# Editing a nanobody against Paenibacillus RNA polymerase

The target is RNA polymerase from Paenibacillus, possibly a single domain of it.

Target sequence: MEWNEEVIRAQQGDQQAFTKLIHRLDMNLYRLARSILRNDEDCADAIQETIVKAYLSLAQLRQPKAFKSWIYRILINECYATLRRQERVVSTGEEISIADVHNYYERVDLLEVVDQLDQELRAAVILYYFEDIAVRDIAKLLAISPGTVKSRLYRARAILAAKLELETDGGIRYE

Starting nanobody, numbered sequentially rather than by an antibody scheme: DVQLVESGGGLVQPGGSLRLSCAASESIFRFSSMAWYRQGPGEQRELVAVIARTGSAEYADSVKGRFTISRDNAKNMVYLLMSNLRPEDTAVYYCNRFLGDPWGQGTQVTVSS

Computed backbone of the complex, before any changes:
């Protein structure tokens, strides 16, 4: 309810309410953008475009409780637009596994482990576990089948479990 | 440390046109969506138009089709071309980065019937 009240105030033109909503989501927006895009500058551009479009169209959001999924849809659309512009250029930033050399030194929380997942797995995990969005709605947001969402979540869980076991071997968790 | 200088306001008859200019420091302009706002007598400041670093523009419904925002990234300038002006457009117009602080002095636009 506190969240919904802030959305309603922002719909009425309260810029501080809007800014508070965005501030509460800033890391979530970043992680979602990063799950799709390759670099921080592109992420920042996509997030900025998203915030502008959200601000200008917020009054048209019929259900304040849908604010998170609504703004995530805008962000995903902006991120895919960026990918389409880059499609003709083979990335010079090849995804080399530097992490294999330095995994011993990583002291990571859950969110950092999630950031290491493949792009498609990261997006599904963020939306389902961190944003509490149902599989059906994730499927709509990502333009994939619900079965594909479930498959990605299943694979992501296996990878996360393995990485967390490696991390706990480096820490004294069972004493 | 942040500099925003609005200019180009003035007195104009209904149906007339004005072009507002905004000079912004490089630190504000370089990576930001830039915006024009306005504040009428006794009213709250409201967003008028936004232009992204890439040039994509969005407008408030009250000015859509009459106002055009543009930017010159090489000169760190933002412009607002206002056409078909109405008495309701009378306000102090401000330039800033989208949702930014602090504010410049603004430029007065008066549309008198």
């Amino acid at each position: 309810m506190e969240w919904n009240e802030e959305v309603i105030r922002a719909q009425q033109g309260d810029q501080q309410a809007f800014t508070k909503l965005i501030h509460r989501l800033d890391m979530n927006l970043y992680r979602l953008a990063r799950s799709i895009l390759r670099n921080d500058e592109d992420c920042a551009d996509a997030i900025q475009e998203t915030i502008v479009k959200a601000y200008l169209s917020l009054a048209q959001l019929r259900q304040p409780k849908a604010f998170k999924s609504w703004i995530y849809r805008i962000l995903i659309n902006e991120c895919y637009a960026t990918l389409r512009r880059q499609e003709r250029v083979v990335s010079t930033g090849e995804e080399i596994s530097i992490a294999d050399v330095h995994n011993y030194y990583e002291r990571v929380d859950l969110l950092e482990v999630v950031d290491q997942l493949d792009q498609e797995l990261r997006a599904a995990v963020i939306l389902y576990y961190f944003e509490d969005i149902a599989v059906r709605d994730i499927a709509k947001l990502l333009a994939i089948s619900p079965g594909t969402v479930k498959s990605r979540l299943y694979r992501a869980r296996a990878i996360l479990a393995a990485k967390l076991e490696l991390e706990t071997d480096g820490g004294i968790r069972y004493e | 440390d942040v500099q925003l200088v609005e200019s180009g306001g003035g007195l104009v008859q209904p149906g007339g046109s004005l072009r507002l200019s905004c000079a912004a420091s490089e630190s504000i302009f370089r990576f930001s969506s830039m915006a024009w706002y306005r504040q009428g007598p006794g009213e709250q400041r409201e967003l008028v138009a936004v232009i992204a670093r890439t040039g994509s523009a969005e407008y408030a419904d009250s000015v859509k089709g009459r106002f055009t925002i543009s930017r010159d990234n090489a000169k760190n300038m933002v412009y607002l071309l206002m056409s078909n002006l109405r008495p309701e457009d009378t306000a102090v117009y401000y330039c800033n980065r989208f949702l930014g602080d602090p504010w410049g002095q603004g430029t007065q636009v008066t549309v008198s019937s």

All structures and binding outcomes here are computational estimates, and none has been measured.

## 1. Variant R53N

What happens when R53N puts a neutral amide in the starting nanobody's CDR2?

Prediction: The calculation disfavors the edit. Binder Arg53 forms a salt bridge with target Asp45, which the shorter, uncharged asparagine cannot reproduce, and the variant has no reliably modelled pose. The starting design remains the current lead.

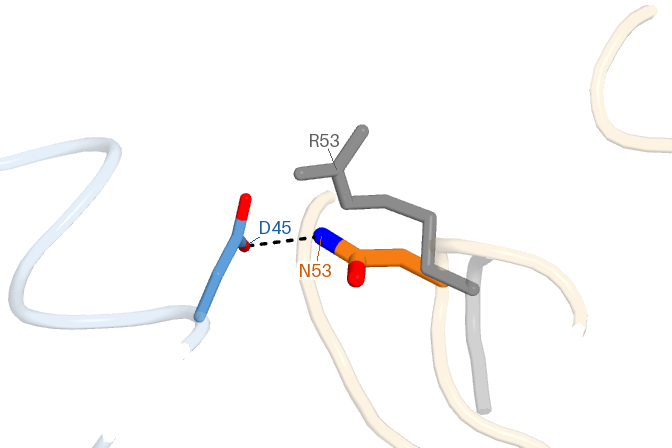
R53N beside target Asp45, with the old side chain gray, the new one orange and target residues blue. These views use one predicted model apiece and draw its polar contacts as dashes; the discussion ignores those that don't recur across predictions.

## 2. Variant Y59K

How does Y59K, trading a CDR2 ring for a positive charge, fare?

Prediction: It is predicted to impair binding. Binder Tyr59 only grazes target Leu56, yet with lysine the model cannot place the nanobody confidently. So slight a contact does not explain the loss.

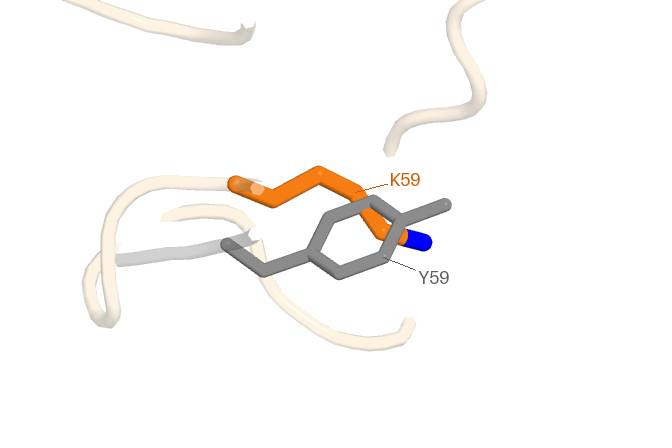
Y59K, with no target residue near enough to draw.

## 3. Variant F98I

What does F98I do in CDR3?

Prediction: This variant is less likely to bind, by the model. Binder Phe98 rests against target Ile51, Val52 and Tyr55, whereas isoleucine yields no dependable pose. Hydrophobicity alone seems insufficient, and this patch may need a broad ring to cover it.

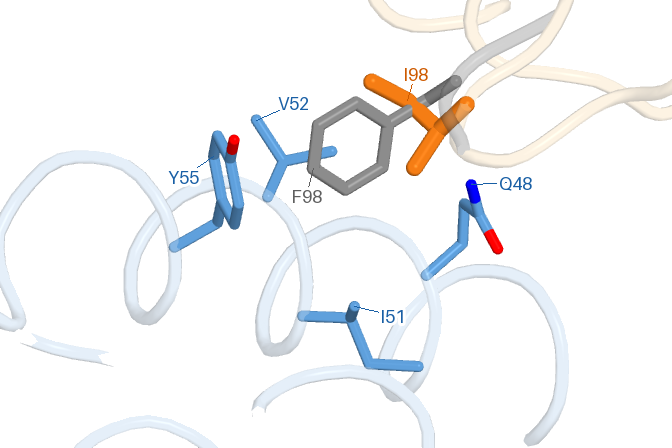
F98I, superimposed on the earlier design's pose, with target Gln48, Ile51, Val52 and Tyr55.

## 4. Variant F31Y

Does adding a hydroxyl in CDR1 through F31Y matter?

Prediction: The edit is predicted to be harmless, but brings no gain and is not kept. Binder Phe31 has no consistent target contact to lose. The variant's pose is uncertain, so little can be said about the tyrosine.

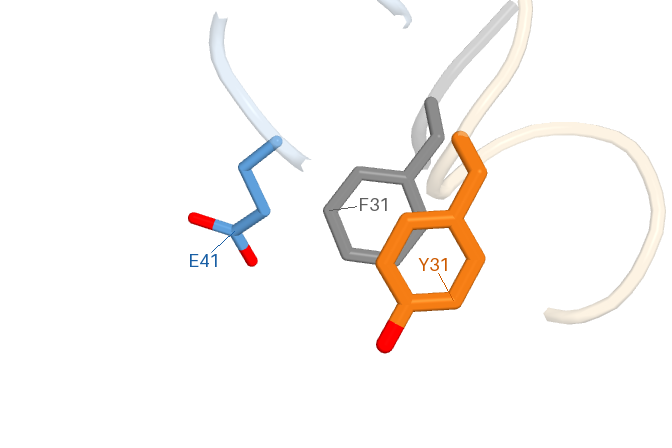
F31Y, shown with target Glu41.

## 5. Variant R53L

What follows when R53L makes this CDR2 position hydrophobic?

Prediction: The edit is predicted to be harmful. Leucine cannot form the salt bridge to target Asp45, and no convincing pose emerges. With both a polar and a nonpolar neutral replacement disfavored, arginine's charge or reach probably matters.

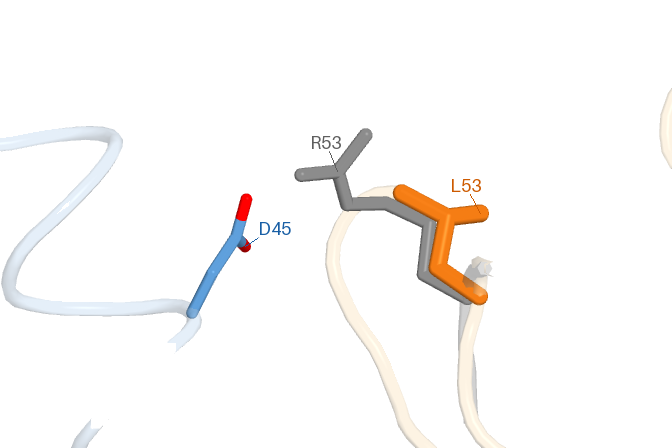
R53L, overlaid on the earlier design's pose, with target Asp45.

## 6. Variant Y59W

How does the larger ring of Y59W affect the design?

Prediction: Computed binding is about unchanged, and the current lead stays. Binder Trp59 brushes target Leu56 just as tyrosine does. Given the lysine result, an aromatic residue may support the nanobody's local structure here.

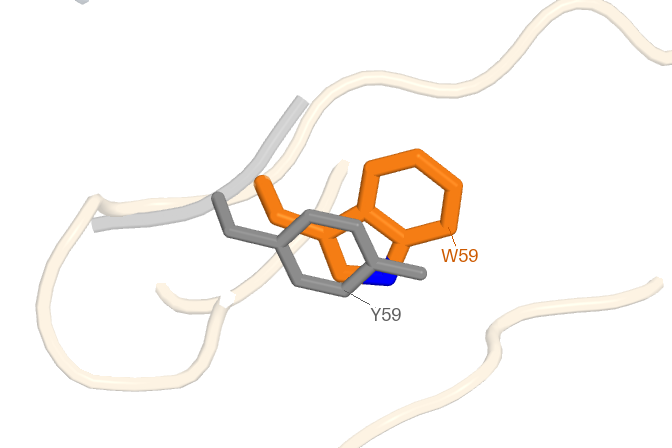
Y59W, with no target residue within drawing range.

## 7. Variant A52L

What comes of enlarging a small CDR2 side chain with A52L?

Prediction: The edit is predicted to improve binding greatly. Binder Ala52 hardly reaches target Glu49, while leucine lies against both Gln48 and Glu49, probably filling space beside their side-chain carbons. Binder Ser33 also gains a hydrogen bond to target Gln48, and binder Glu58 shifts its packing from target Leu56 to Glu49. This variant becomes the current lead.

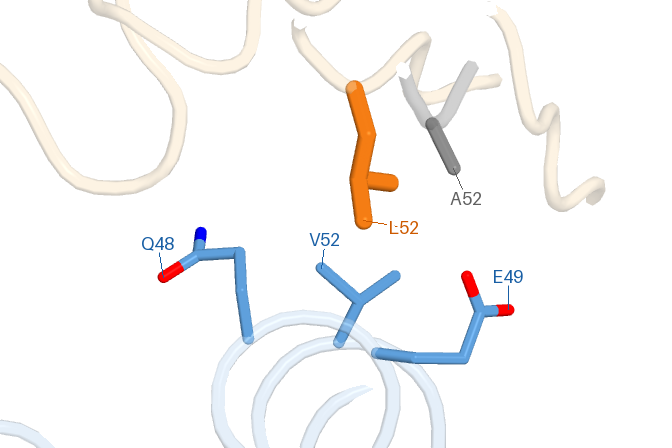
A52L among target Gln48, Glu49 and Val52.

## 8. Variant L99I

Does swapping isomers in CDR3 with L99I make a difference?

Prediction: The calculation strongly disfavors it. Binder Leu99 nestles against target Gln15, Phe18 and Tyr55, but the isoleucine variant cannot be placed reliably. The two residues are the same size, so branching nearer the backbone may spoil the fit.

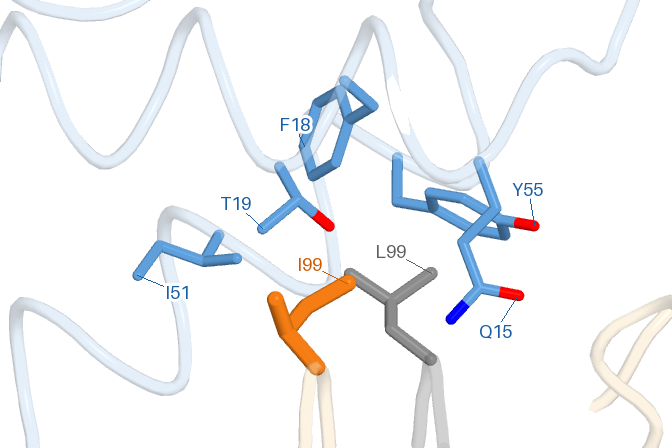
L99I with target Gln15, Phe18, Thr19, Ile51 and Tyr55.

## 9. Variant L52Y

What happens when L52Y brings a ring into CDR2?

Prediction: Binding is predicted to suffer. Binder Tyr52 keeps leucine's contacts with target Gln48 and Glu49 and adds Val52. However, binder Ser33 and Ser56 lose their hydrogen bonds to target Gln48 and Glu49, respectively. The ring may displace its neighbors, at a cost not repaid by easing the like-charge approach of binder Glu58 to target Glu49.

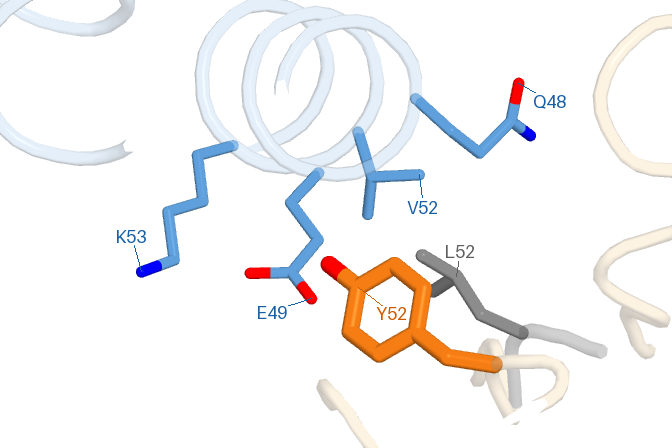
L52Y with target Gln48, Glu49, Val52 and Lys53.

## 10. Variant L99R

How does CDR3 respond to the long, charged side chain of L99R?

Prediction: By the model, this variant is far less likely to bind. Binder Arg99 still touches target Gln15 and Phe18, adding a backbone hydrogen bond with Gln15 and a hydrogen bond to Thr19, but loses Tyr55. The polar bonds apparently cannot replace leucine's snug fit against both aromatic rings.

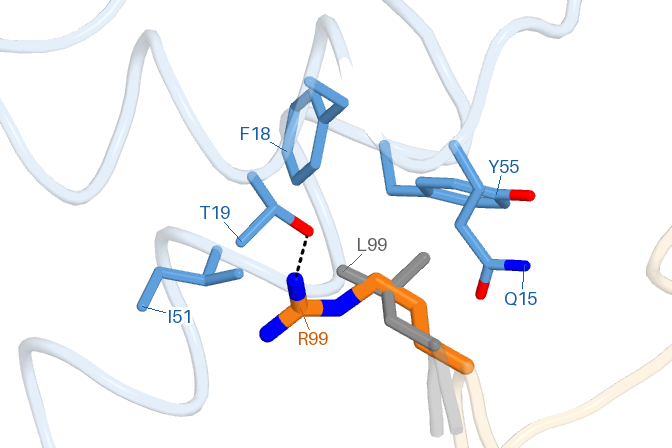
L99R near target Gln15, Phe18, Thr19, Ile51 and Tyr55.

## 11. Variant R30K with S33T

What do two conservative CDR1 edits, R30K and S33T, do together?

Prediction: The pair is favored by the calculation, and both edits enter the current lead. Binder position 30 makes no lasting target contact with either residue. Binder Thr33 keeps serine's hydrogen bond to target Gln48 and also packs against that residue. Elsewhere, binder Arg53 gains packing with target Glu41, and binder Asp61 a hydrogen bond to target Gln60. Threonine's extra methyl may contribute, but neither edit is tested alone.

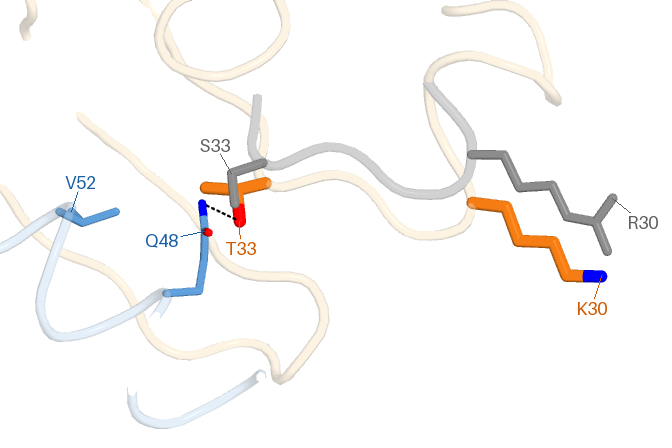
S33T and R30K, with target Gln48 and Val52.

## 12. Variant L52N with R53K

How do the neighboring CDR2 edits L52N and R53K fare?

Prediction: Together they are predicted to be very harmful. Binder Asn52 trades leucine's packing on target Gln48 and Glu49 for a hydrogen bond to Glu49. Binder Lys53 bridges only to target Asp45, whereas arginine also engages Glu41. Binder Thr33 and Ser56 lose their hydrogen bonds, and binder Thr54 its contact with target Asp45. Either edit could be loosening this network.

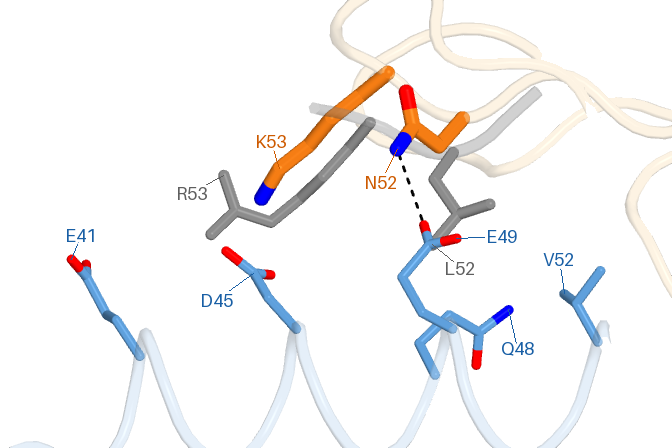
L52N and R53K, with target Glu41, Asp45, Gln48, Glu49 and Val52.

## 13. Variant F98S

What results from placing a small polar residue in CDR3 with F98S?

Prediction: The edit is predicted to impair binding severely. In the current lead, Phe98 covers target Val52 and Tyr55, and with serine there is no trustworthy pose. Like the isoleucine result, this suggests a need for a large nonpolar face.

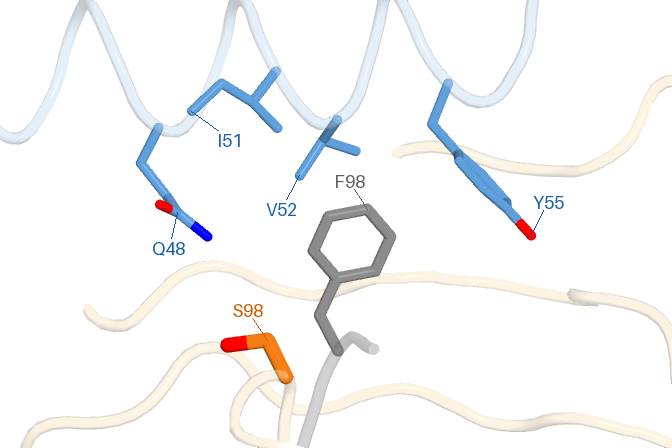
F98S, placed on the earlier design's pose, with target Gln48, Ile51, Val52 and Tyr55.

## 14. Variant T33L

What is the effect of T33L in CDR1?

Prediction: The variant is disfavored by the calculation. Binder Leu33 still leans on target Gln48 but has no hydroxyl to hydrogen-bond with it. Serine and threonine can both make that bond, so its loss, or leucine's bulk, is a plausible cause.

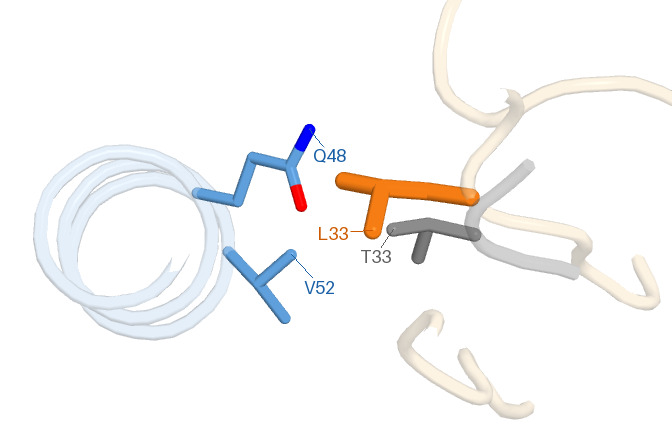
T33L beside target Gln48 and Val52.

## 15. Variant E58H

What happens when E58H replaces a CDR2 acid with histidine?

Prediction: The edit is predicted to be helpful and joins the current lead. Binder Glu58 contacts target Glu49, Val52 and Lys53, forming a salt bridge with Lys53 but sitting near the like charge of Glu49. Histidine touches all three, adds target Leu56 and hydrogen-bonds to Glu49. Turning repulsion into a bond seems to outweigh losing the salt bridge, binder Thr33's packing on target Gln48 and binder Asp61's bond to target Gln60.

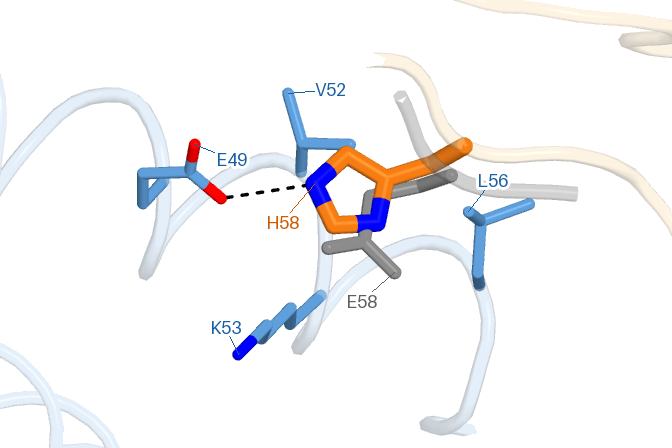
E58H with target Glu49, Val52, Lys53 and Leu56.

## 16. Variant H58W

How does the double ring of H58W compare?

Prediction: The model makes this variant much less likely to bind. Binder Trp58 retains only target Leu56, losing Val52, Lys53 and Glu49, hydrogen bond included. The binder's framework residue Leu47 also loses contact with target Leu56. Tryptophan is probably too bulky to sit where histidine does.

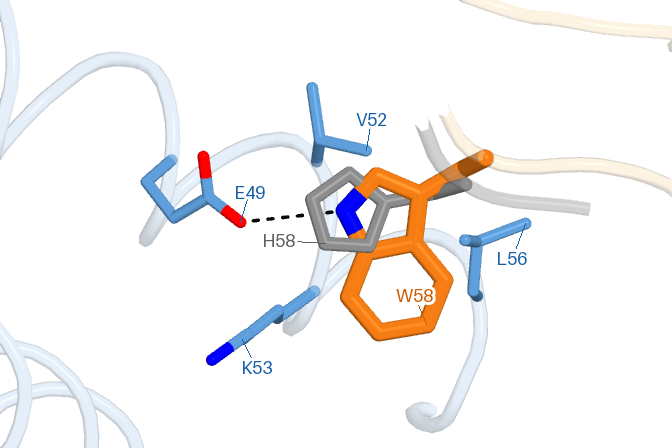
H58W with target Glu49, Val52, Lys53 and Leu56.

## 17. Variant T33S with H58Y

What if T33S restores the CDR1 serine while H58Y puts tyrosine in CDR2?

Prediction: The combination is predicted to impair binding. Both positions keep their contacts, including the hydrogen bonds to target Gln48 and Glu49, and binder Leu52 gains target Val52. However, binder Leu47 loses target Leu56, and binder Ser56 its bond to target Glu49. These indirect losses may explain the result, which cannot be assigned to either edit.

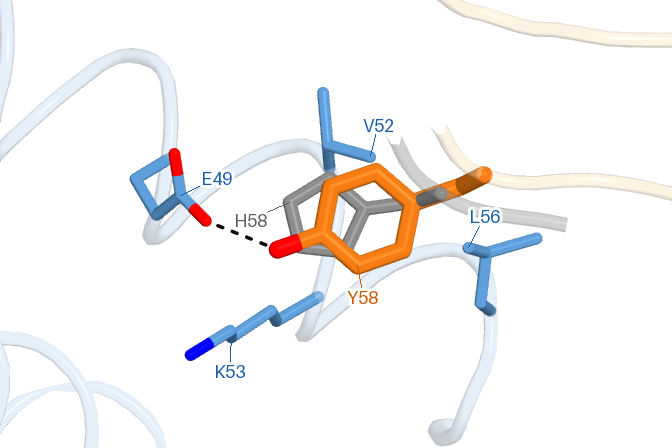
H58Y with target Glu49, Val52, Lys53 and Leu56.

## 18. Variant S56E

What does adding an acid to CDR2 through S56E do?

Prediction: The calculation disfavors it, so the current lead stands. Binder Ser56 hydrogen-bonds to target Glu49. Glutamate gives up that bond and brings two negative charges together, which probably repel.

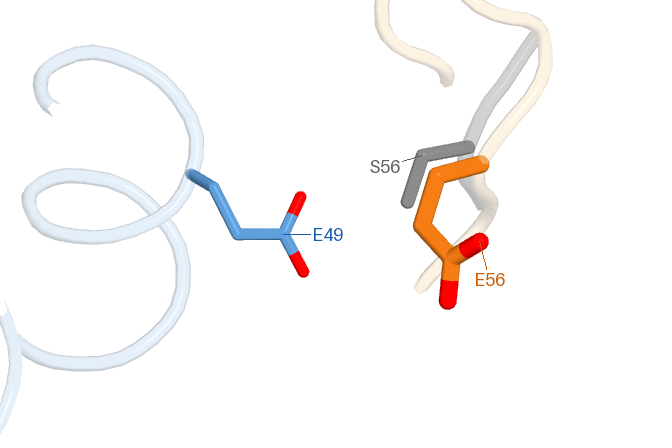
S56E beside target Glu49.

## The final design and what this target wants

The best design is variant 15, which carries R30K, S33T, A52L and E58H. Its interface is confidently modelled, and it is predicted to be far more likely to bind than the starting nanobody.

Final sequence: DVQLVESGGGLVQPGGSLRLSCAASESIFKFSTMAWYRQGPGEQRELVAVILRTGSAHYADSVKGRFTISRDNAKNMVYLLMSNLRPEDTAVYYCNRFLGDPWGQGTQVTVSS

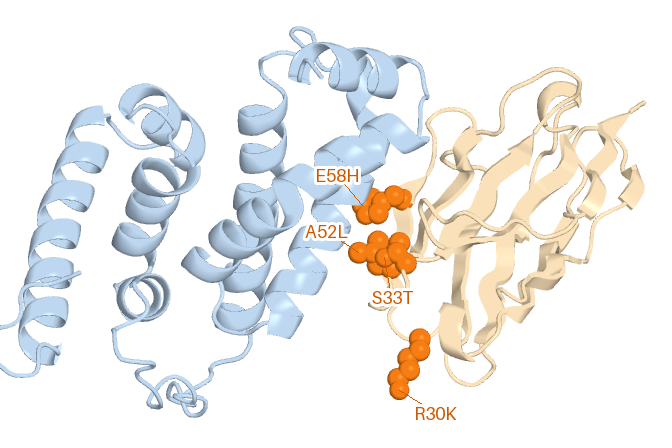
The final complex, with the target pale blue, the binder pale orange and side chains that differ from the start as orange spheres.

The predictions favor closely fitted nonpolar side chains on the hydrophobic part of the target's helices. In the binder's CDR3, that means aromatic Phe98 over target Ile51, Val52 and Tyr55, and Leu99 against target Gln15, Phe18 and Tyr55. Binder Leu47 and Val50, never edited, add packing across target Val52, Tyr55 and Leu56.

Along the acidic and polar stretch, they favor binder Arg53 pairing with target Glu41 and Asp45, supported by binder Thr54, and a medium-sized Leu52 against target Gln48 and Glu49. Compact hydrogen-bonding residues complete the interface: binder Thr33 for target Gln48, and binder Ser56 and His58 for target Glu49.

The calculations argue against acids near target Glu49, neutral replacements for binder Arg53, and oversized residues such as Tyr52 or Trp58 in the binder. They also disfavor reshaping the two CDR3 anchors, even with isoleucine. An added hydrogen bond is no guarantee of better predicted binding when well-fitted packing is given up for it.